The target is a phage tail protein.

Target sequence: MAISFLVSSNSTVNIYLSFDPSIQLDDDQRTEYLTTGVFNGIAQEDATKFTLKALSPAEREEAEMKAGSFTRSELGRLLWIESPDDDKEKATWHHALSEEEKQALSSYQAYLNRVYLEMIDASLVSIDGEDANLESIQTIRPEAHRIQAITELVLHIQRISLVGDVGK

Starting minibinder sequence: SKALREINIFVTALKALLYRVYRARGFSLKIRVRIYKDEDNNYYKVYIVVKVKDDDDDDDDDYYYFDFFFFPFKYDD

Modelled complex:
Amino acid sequence: MAISFLVSSNSTVNIYLSFDPSIQLDDDQRTEYLTTGVFNGIAQEDATKFTLKALSPAEREEAEMKAGSFTRSELGRLLWIESPDDDKEKATWHHALSEEEKQALSSYQAYLNRVYLEMIDASLVSIDGEDANLESIQTIRPEAHRIQAITELVLHIQRISLVGDVGK
Amino acid sequence: SKALREINIFVTALKALLYRVYRARGFSLKIRVRIYKDEDNNYYKVYIVVKVKDDDDDDDDDYYYFDFFFFPFKYDD
Repeated sequence: MAISFLVSSNSTVNIYLSFDPSIQLDDDQRTEYLTTGVFNGIAQEDATKFTLKALSPAEREEAEMKAGSFTRSELGRLLWIESPDDDKEKATWHHALSEEEKQALSSYQAYLNRVYLEMIDASLVSIDGEDANLESIQTIRPEAHRIQAITELVLHIQRISLVGDVGK
Repeated sequence: SKALREINIFVTALKALLYRVYRARGFSLKIRVRIYKDEDNNYYKVYIVVKVKDDDDDDDDDYYYFDFFFFPFKYDD
């Protein structure tokens, strides 16, 4: 008797981008979808379907390593301790940052973008059943849609990867 | 505006995900959201800053960790 009944879960999921003109989600449904992965909206047949695989802890770590190295502790203090909560003070705070501090924020934004792109490259299996890769995402126009696609894909990838890791 | 609704939706979803994941792993966390309006390029830049502490650690010292997320949201004039 084989132990084939212990089937390795195919941890792929199909997702839609919430701004796809061929799907209908109200704000509550969209929030639920992005949070839980439960799609209670309507998808037309021509809605674009992204197939994502869950990333193991090792694959997530590899994505971060491919993105480069970055020291996070200074930014935590900069953004947590020194950044004010009041909107008027926020504008003044950011303007008052030294050039070194502004460069650190810019470098961290660039690092995170690289991490996000590496995660998508590792997780994206197909678009509408055809093999796809990161280049498929980077050709999206306009830029605002490309940025939002990256943001939503990363959120879905994190959800399916991290919730699966929690297990029981 | 439409951009602020988008921000609210994503931040709500991300917070819920982070609380679910970290609490299941035995961590507590505090989340701050920082929104900076880049008027030159018509983006809201949203930083999500997470301070994470192991629930089983009774030591008050420097065991807090920071995680960060950054999302730009374009807006129209």

All structures and binding changes described here are computed predictions, not laboratory measurements.

## Design 1: E6D and F70A

With E6D and F70A, the binder comes out ahead of the starting sequence in the prediction. In its helix, D6 keeps the salt bridge that E6 made with target R30, using a shorter side chain. On the third strand, A70 gives up the phenylalanine's packing against target Q109, but its backbone now hydrogen bonds to Q109 as well as Y116. Removing the ring may let the strand settle closer, though neither swap is tested alone. This design becomes the reference for what follows.

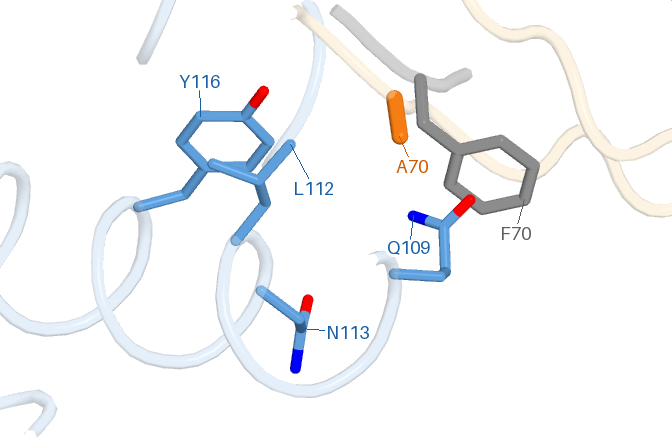
F70A beside target Q109, L112 and Y116, with the old side chain in gray, the new one in orange and target residues in blue. Only one of the repeated predictions is pictured each time, with dashes for its possible hydrogen bonds; the text follows the consensus of the predictions, so the two can differ.

## Design 2: R32I and F66Y

Combining R32I and F66Y makes the modelled interaction much weaker. Binder R32, on the first strand, lies against target W80 and hydrogen bonds to its backbone, while F66, on the third, rests on target G76 and W80. Neither replacement holds a steady contact. Isoleucine lacks arginine's reach and hydrogen-bonding tip, and tyrosine's hydroxyl may fit poorly against this patch. Both swaps are dropped.

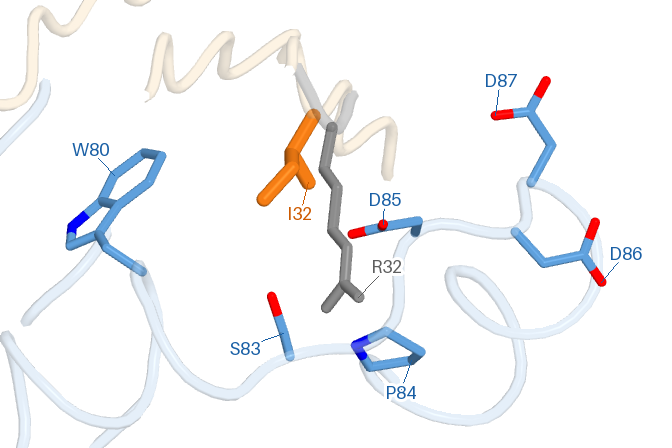
R32I near target W80, S83 and P84.

## Design 3: I9M and T12S

The pair I9M and T12S scores far below the reference. In the binder's helix, I9 nestles against target D27, R30 and T31, and T12 also touches T31. The variant cannot be placed reliably, so its contacts are unknown. Both swaps remove a beta-branched side chain, whose compact shape may suit this meeting of two helices.

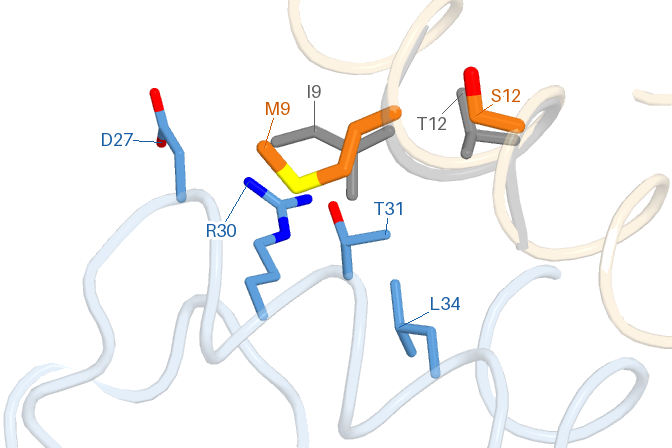
I9M and T12S with target D27, R30, T31 and L34.

## Design 4: I9N and K30F

I9N together with K30F is expected to reduce affinity sharply, and the binding geometry is again uncertain. Asparagine puts a polar amide where isoleucine offered hydrocarbon to target D27, R30 and T31. On the first strand, phenylalanine replaces the flexible lysine that leans on target W80. Position 9 may need isoleucine's shape, but the strand swap could also be responsible.

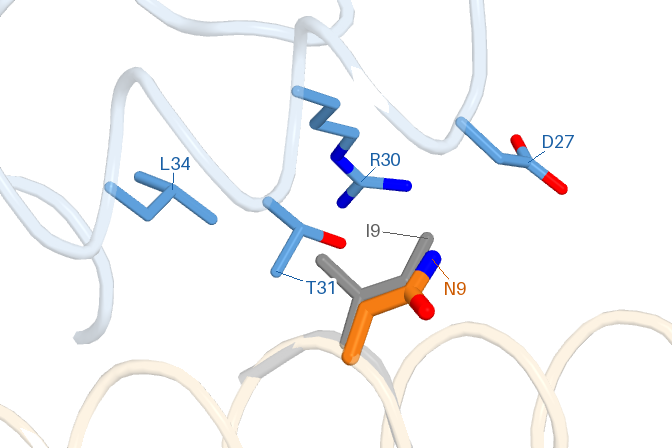
I9N laid onto the reference pose, beside target D27, R30, T31 and L34.

## Design 5: R32K and A70K

A design carrying R32K and A70K underperforms badly in silico, with no dependable pose. Lysine preserves the charge at binder position 32, but lacks the flat guanidinium group that suits both stacking on target W80 and bonding to its backbone. At position 70, a long, charged side chain may crowd the spot where the binder's backbone meets target Q109 and Y116.

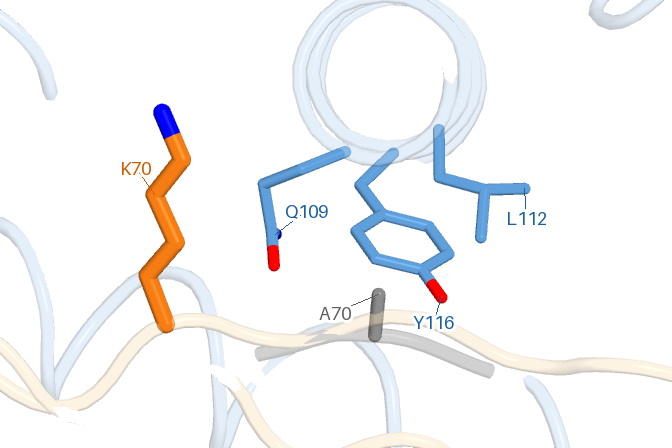
A70K superimposed on the reference pose, near target Q109, L112 and Y116.

## Design 6: R32S and Y47I

With R32S and Y47I, the prediction falls far behind the reference. Binder S32 only grazes target W80, I81 and S83, and the arginine's hydrogen bond is gone. On the second strand, I47 contacts target W93 and L105 but cannot replace the tyrosine's hydrogen bond to the L105 backbone. The binder shifts, and its F68 and F69 make new contacts with target Y116, which apparently do not compensate.

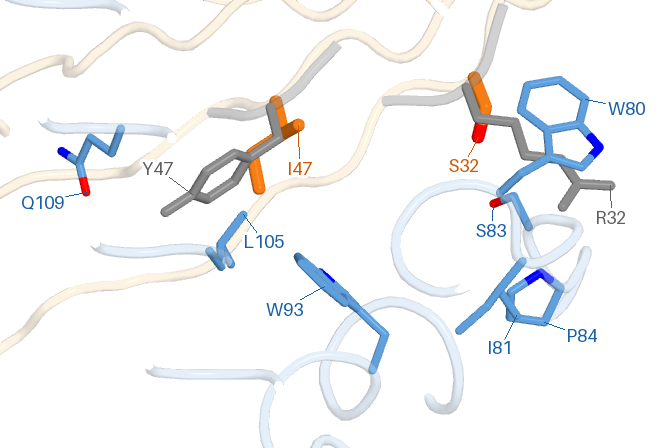
Y47I and R32S among target W80, S83, W93 and L105.

## Design 7: R20V and F71Y

The modelled interaction gets far weaker with R20V and F71Y. Binder R20, in the helix, only brushes target T35, T36 and V163, whereas F71, on the third strand, sits against target Y116, T151 and V154. A hydroxyl added to that ring may be hard to accommodate. With no trustworthy pose for the variant, the shortening of residue 20 cannot be ruled out as a cause.

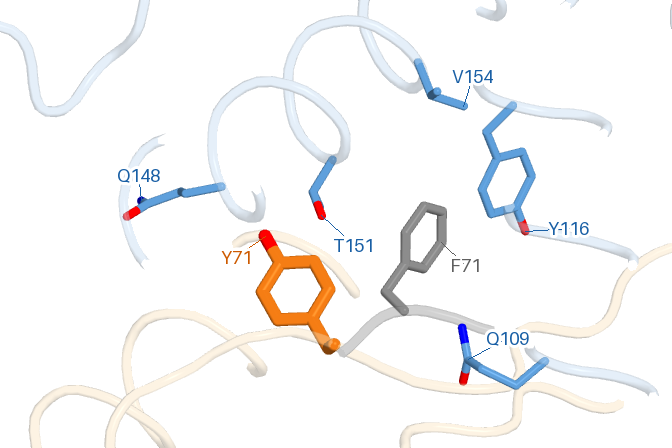
F71Y laid onto the reference pose, near target Y116, T151 and V154.

## Design 8: R25V and R32I

Swapping in R25V and R32I puts the binder far below the reference in the prediction. Each arginine donates a hydrogen bond to the target's backbone, R25 from the helix to L162 and R32 from the first strand to W80. Valine and isoleucine side chains cannot do this, a plausible reason why no convincing complex emerges.

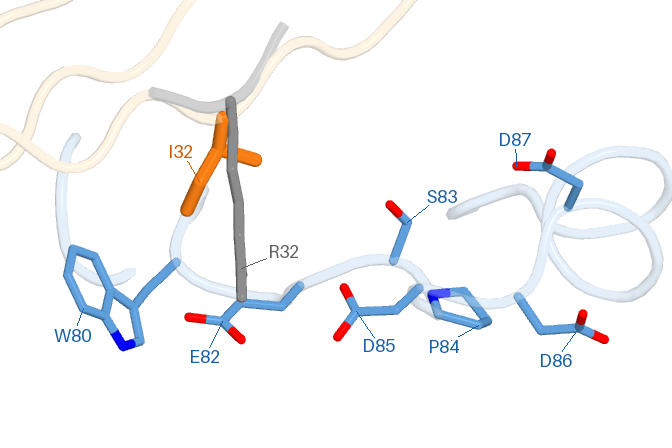
R32I beside target W80, E82, S83 and P84.

## Design 9: A13E and V46I

A13E paired with V46I is expected to reduce affinity greatly, and the binder's placement is unresolved. A13, in the helix, fits against target L34 and T35, where glutamate would introduce both bulk and charge. Binder V46, on the second strand, has no lasting target contact. A13E is therefore the likelier cause, although V46I could disturb the binder's own fold.

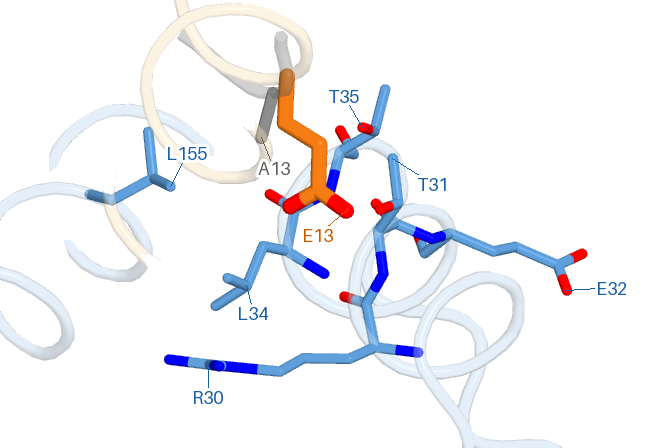
A13E superimposed on the reference pose, facing target T31, L34 and T35.

## Design 10: F10H and A13I

The helix swaps F10H and A13I come out far behind in the prediction, leaving no pose to rely on. Histidine is more polar than the phenylalanine that covers target T151 and L155. Isoleucine is hydrophobic, but much larger than the alanine facing target L34 and T35. Taken with A13E, this suggests limited room at position 13, though neither swap there is isolated.

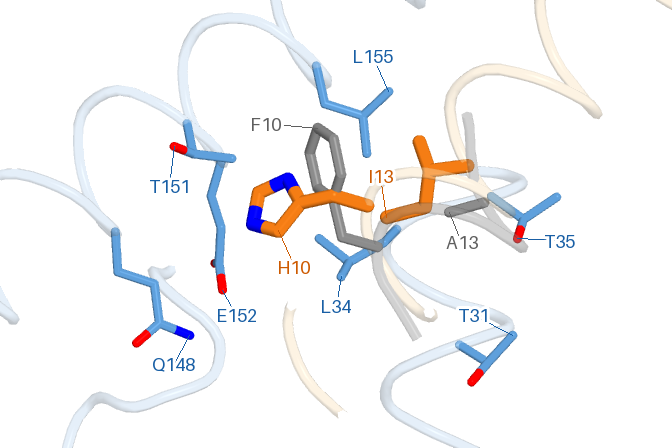
A13I and F10H laid onto the reference pose, with target L34, T35, T151 and L155.

## Design 11: V33T and K51D

In silico, V33T with K51D strongly underperforms the reference, and the model finds no clear docking position. Binder K51, on the second strand, lies against target W80. Aspartate shortens that side chain and reverses its charge, making it a poorer partner for an aromatic ring. V33, on the first strand, makes no consistent target contact, so any effect of threonine may act through the fold.

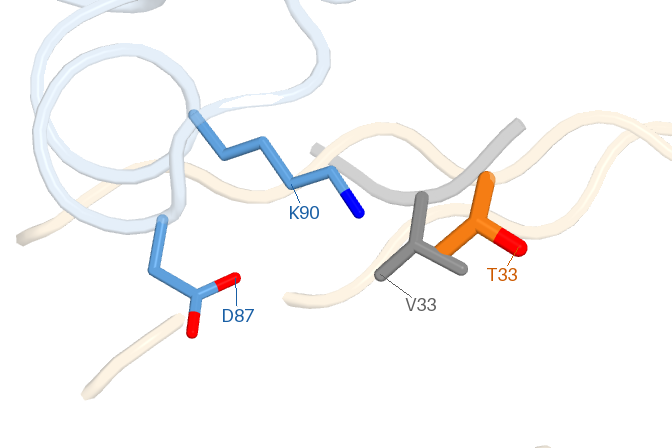
V33T with target D87 and K90.

## Design 12: R32E and Y47F

The combination of R32E and Y47F scores below the reference. Binder E32 loses hold of target W80, and binder K30 and V49 also come away from that ring. F47 still rests on target L105 and also meets Q109, but has no hydroxyl to bond to the L105 backbone. The loosening around W80 seems the likelier cost, yet the drop is milder than in the other designs that replace R32, which the contacts do not explain.

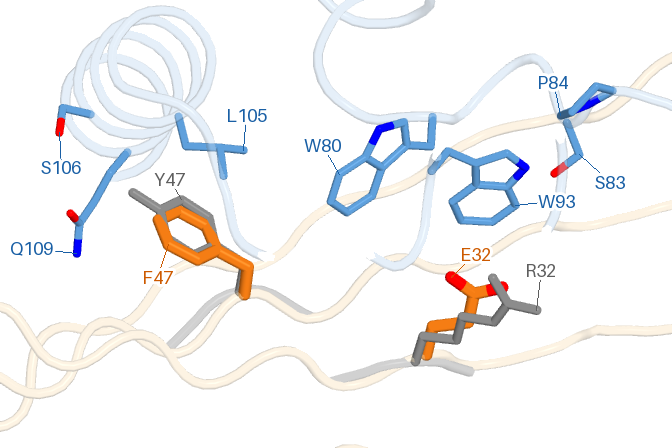
Y47F and R32E near target W80, L105 and Q109.

## Design 13: A16V and K74P

With A16V and K74P, the modelled interaction gets weaker. Both add local packing: V16 in the helix presses on target T35, which alanine scarcely reached, and P74 on the third strand touches target I147 as well as A144. Elsewhere, binder R25 and Y47 lose their hydrogen bonds to the target's backbone. Extra bulk or proline's rigidity may alter the fit, but the contacts give no clear cause.

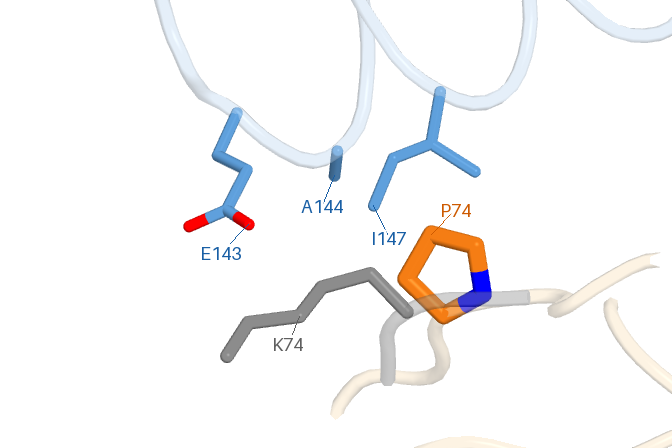
K74P beside target E143, A144 and I147.

## Design 14: K30E and F73R

Introducing K30E and F73R is expected to reduce affinity substantially. Binder E30 still touches target W80, though a carboxylate suits the ring's face less well than lysine's positive charge. On the third strand, R73 loses the faint contact that phenylalanine had with target T151. The whole binder shifts, bringing its Y64 onto target W80 and its F66 onto target Y108, so the loss cannot be traced to a single contact.

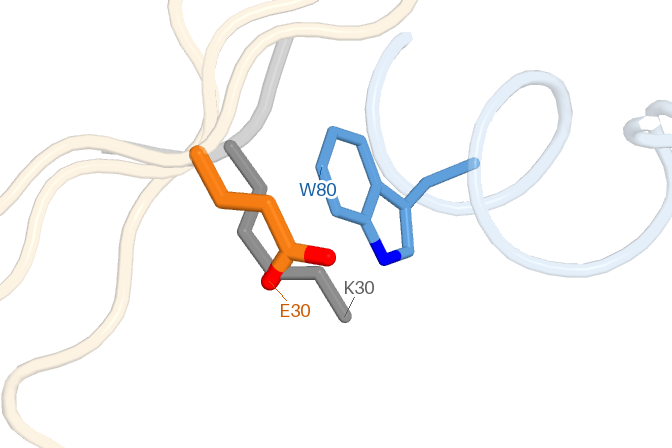
K30E next to target W80.

## Design 15: T12K and L14Y

The helix swaps T12K and L14Y outperform the reference in silico. K12 keeps the contact with target T31, presumably through the hydrocarbon part of its side chain. Y14 trades leucine's packing on target L155 for a hydrogen bond to target Q158, and binder R5 gains packing against target D27. The new bond is a plausible contributor, although the swaps are not separated.

Binder R25 and Y47 lose their hydrogen bonds to the target's backbone here too, so those bonds appear dispensable. This design becomes the reference, carrying E6D and F70A with it.

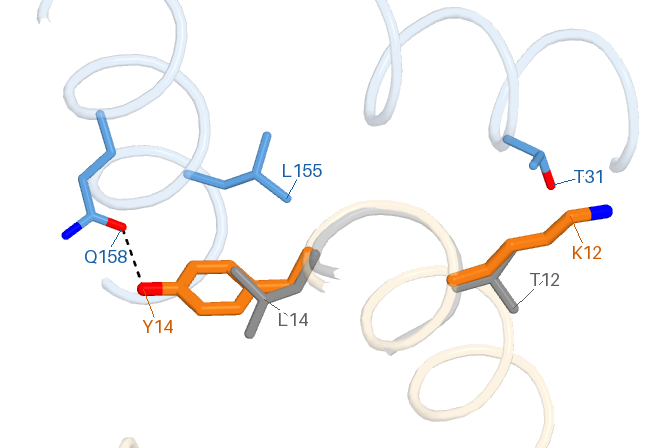
L14Y and T12K with target T31, L155 and Q158.

## Design 16: D6E and F71Y

D6E and F71Y score far below the new reference. Binder E6 keeps the salt bridge to target R30 and adds a hydrogen bond to Q148, but also brings its charge close to the target's acidic E152. Y71 touches target I147 as well as T151, with no hydrogen bond to the target for its hydroxyl. Charge repulsion or an unsatisfied polar group could explain the drop, and F71Y also featured in the large loss of design 7.

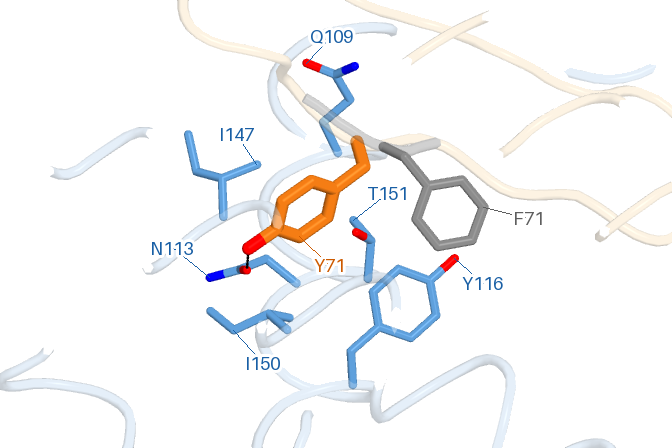
F71Y near target Y116, I147 and T151.

## Design 17: L17H and Y47R

The modelled interaction becomes much weaker with L17H and Y47R. In the helix, H17 stays against target Q158 and R159 and adds a hydrogen bond to the Q158 backbone. Binder R47 keeps contact with target L79 and forms a salt bridge with E82, but leaves L105 and Q109. The pose moves, pulling binder R34 off target S83 and binder Y36 off target H94. The new polar bonds seem a poor exchange for the lost packing.

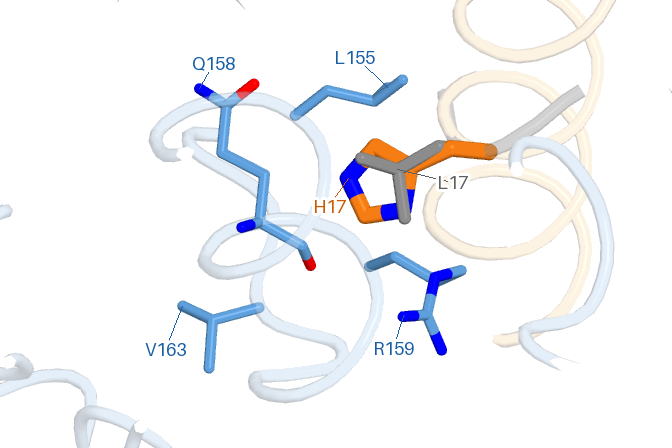
L17H beside target L155, Q158, R159 and V163.

## The final design

The best design overall is design 15, which carries E6D, T12K, L14Y and F70A. It comes out far ahead of the starting binder in the prediction, and its interface is modelled with confidence.

Final sequence: SKALRDINIFVKAYKALLYRVYRARGFSLKIRVRIYKDEDNNYYKVYIVVKVKDDDDDDDDDYYYFDFFAFPFKYDD

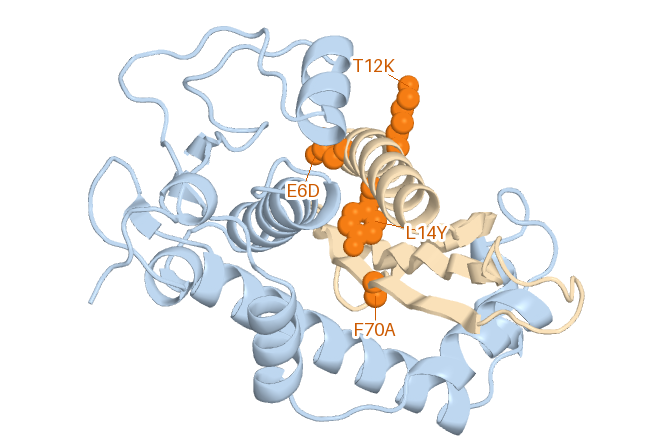
The final complex, with the target in pale blue, the binder in pale orange and the side chains that differ from the start as orange spheres.

## What this target wants

Because the swaps come in pairs, these preferences are inferences. Along the binder's helix, the predictions favor R5 and a short acidic D6 opposite target D27 and R30, a branched I9 against target R30 and T31, and a small A13 against target L34 and T35. Hydrophobic F10, L17 and V21 cover the target helix running from T151 to L162. Lysine is accommodated at binder position 12, and tyrosine at 14 can hydrogen bond to target Q158.

On the strands, the predictions favor surrounding target W80 with the binder's V49 and long, positive K30, R32 and K51. Every design that replaces R32 falls behind, even with lysine. They also favor an aromatic Y47 against target L79, L105 and Q109, a small residue at binder position 70, and phenylalanine at 71 against target T151. Binder R34, Y36 and Y43, never varied, add contacts with target S83, H94 and E143.

The predictions argue against acidic residues facing target W80, extra bulk at binder position 13, a hydroxyl on the ring at 71, and polar replacements at 9, 10 and 17, where close hydrophobic packing appears to suit this target.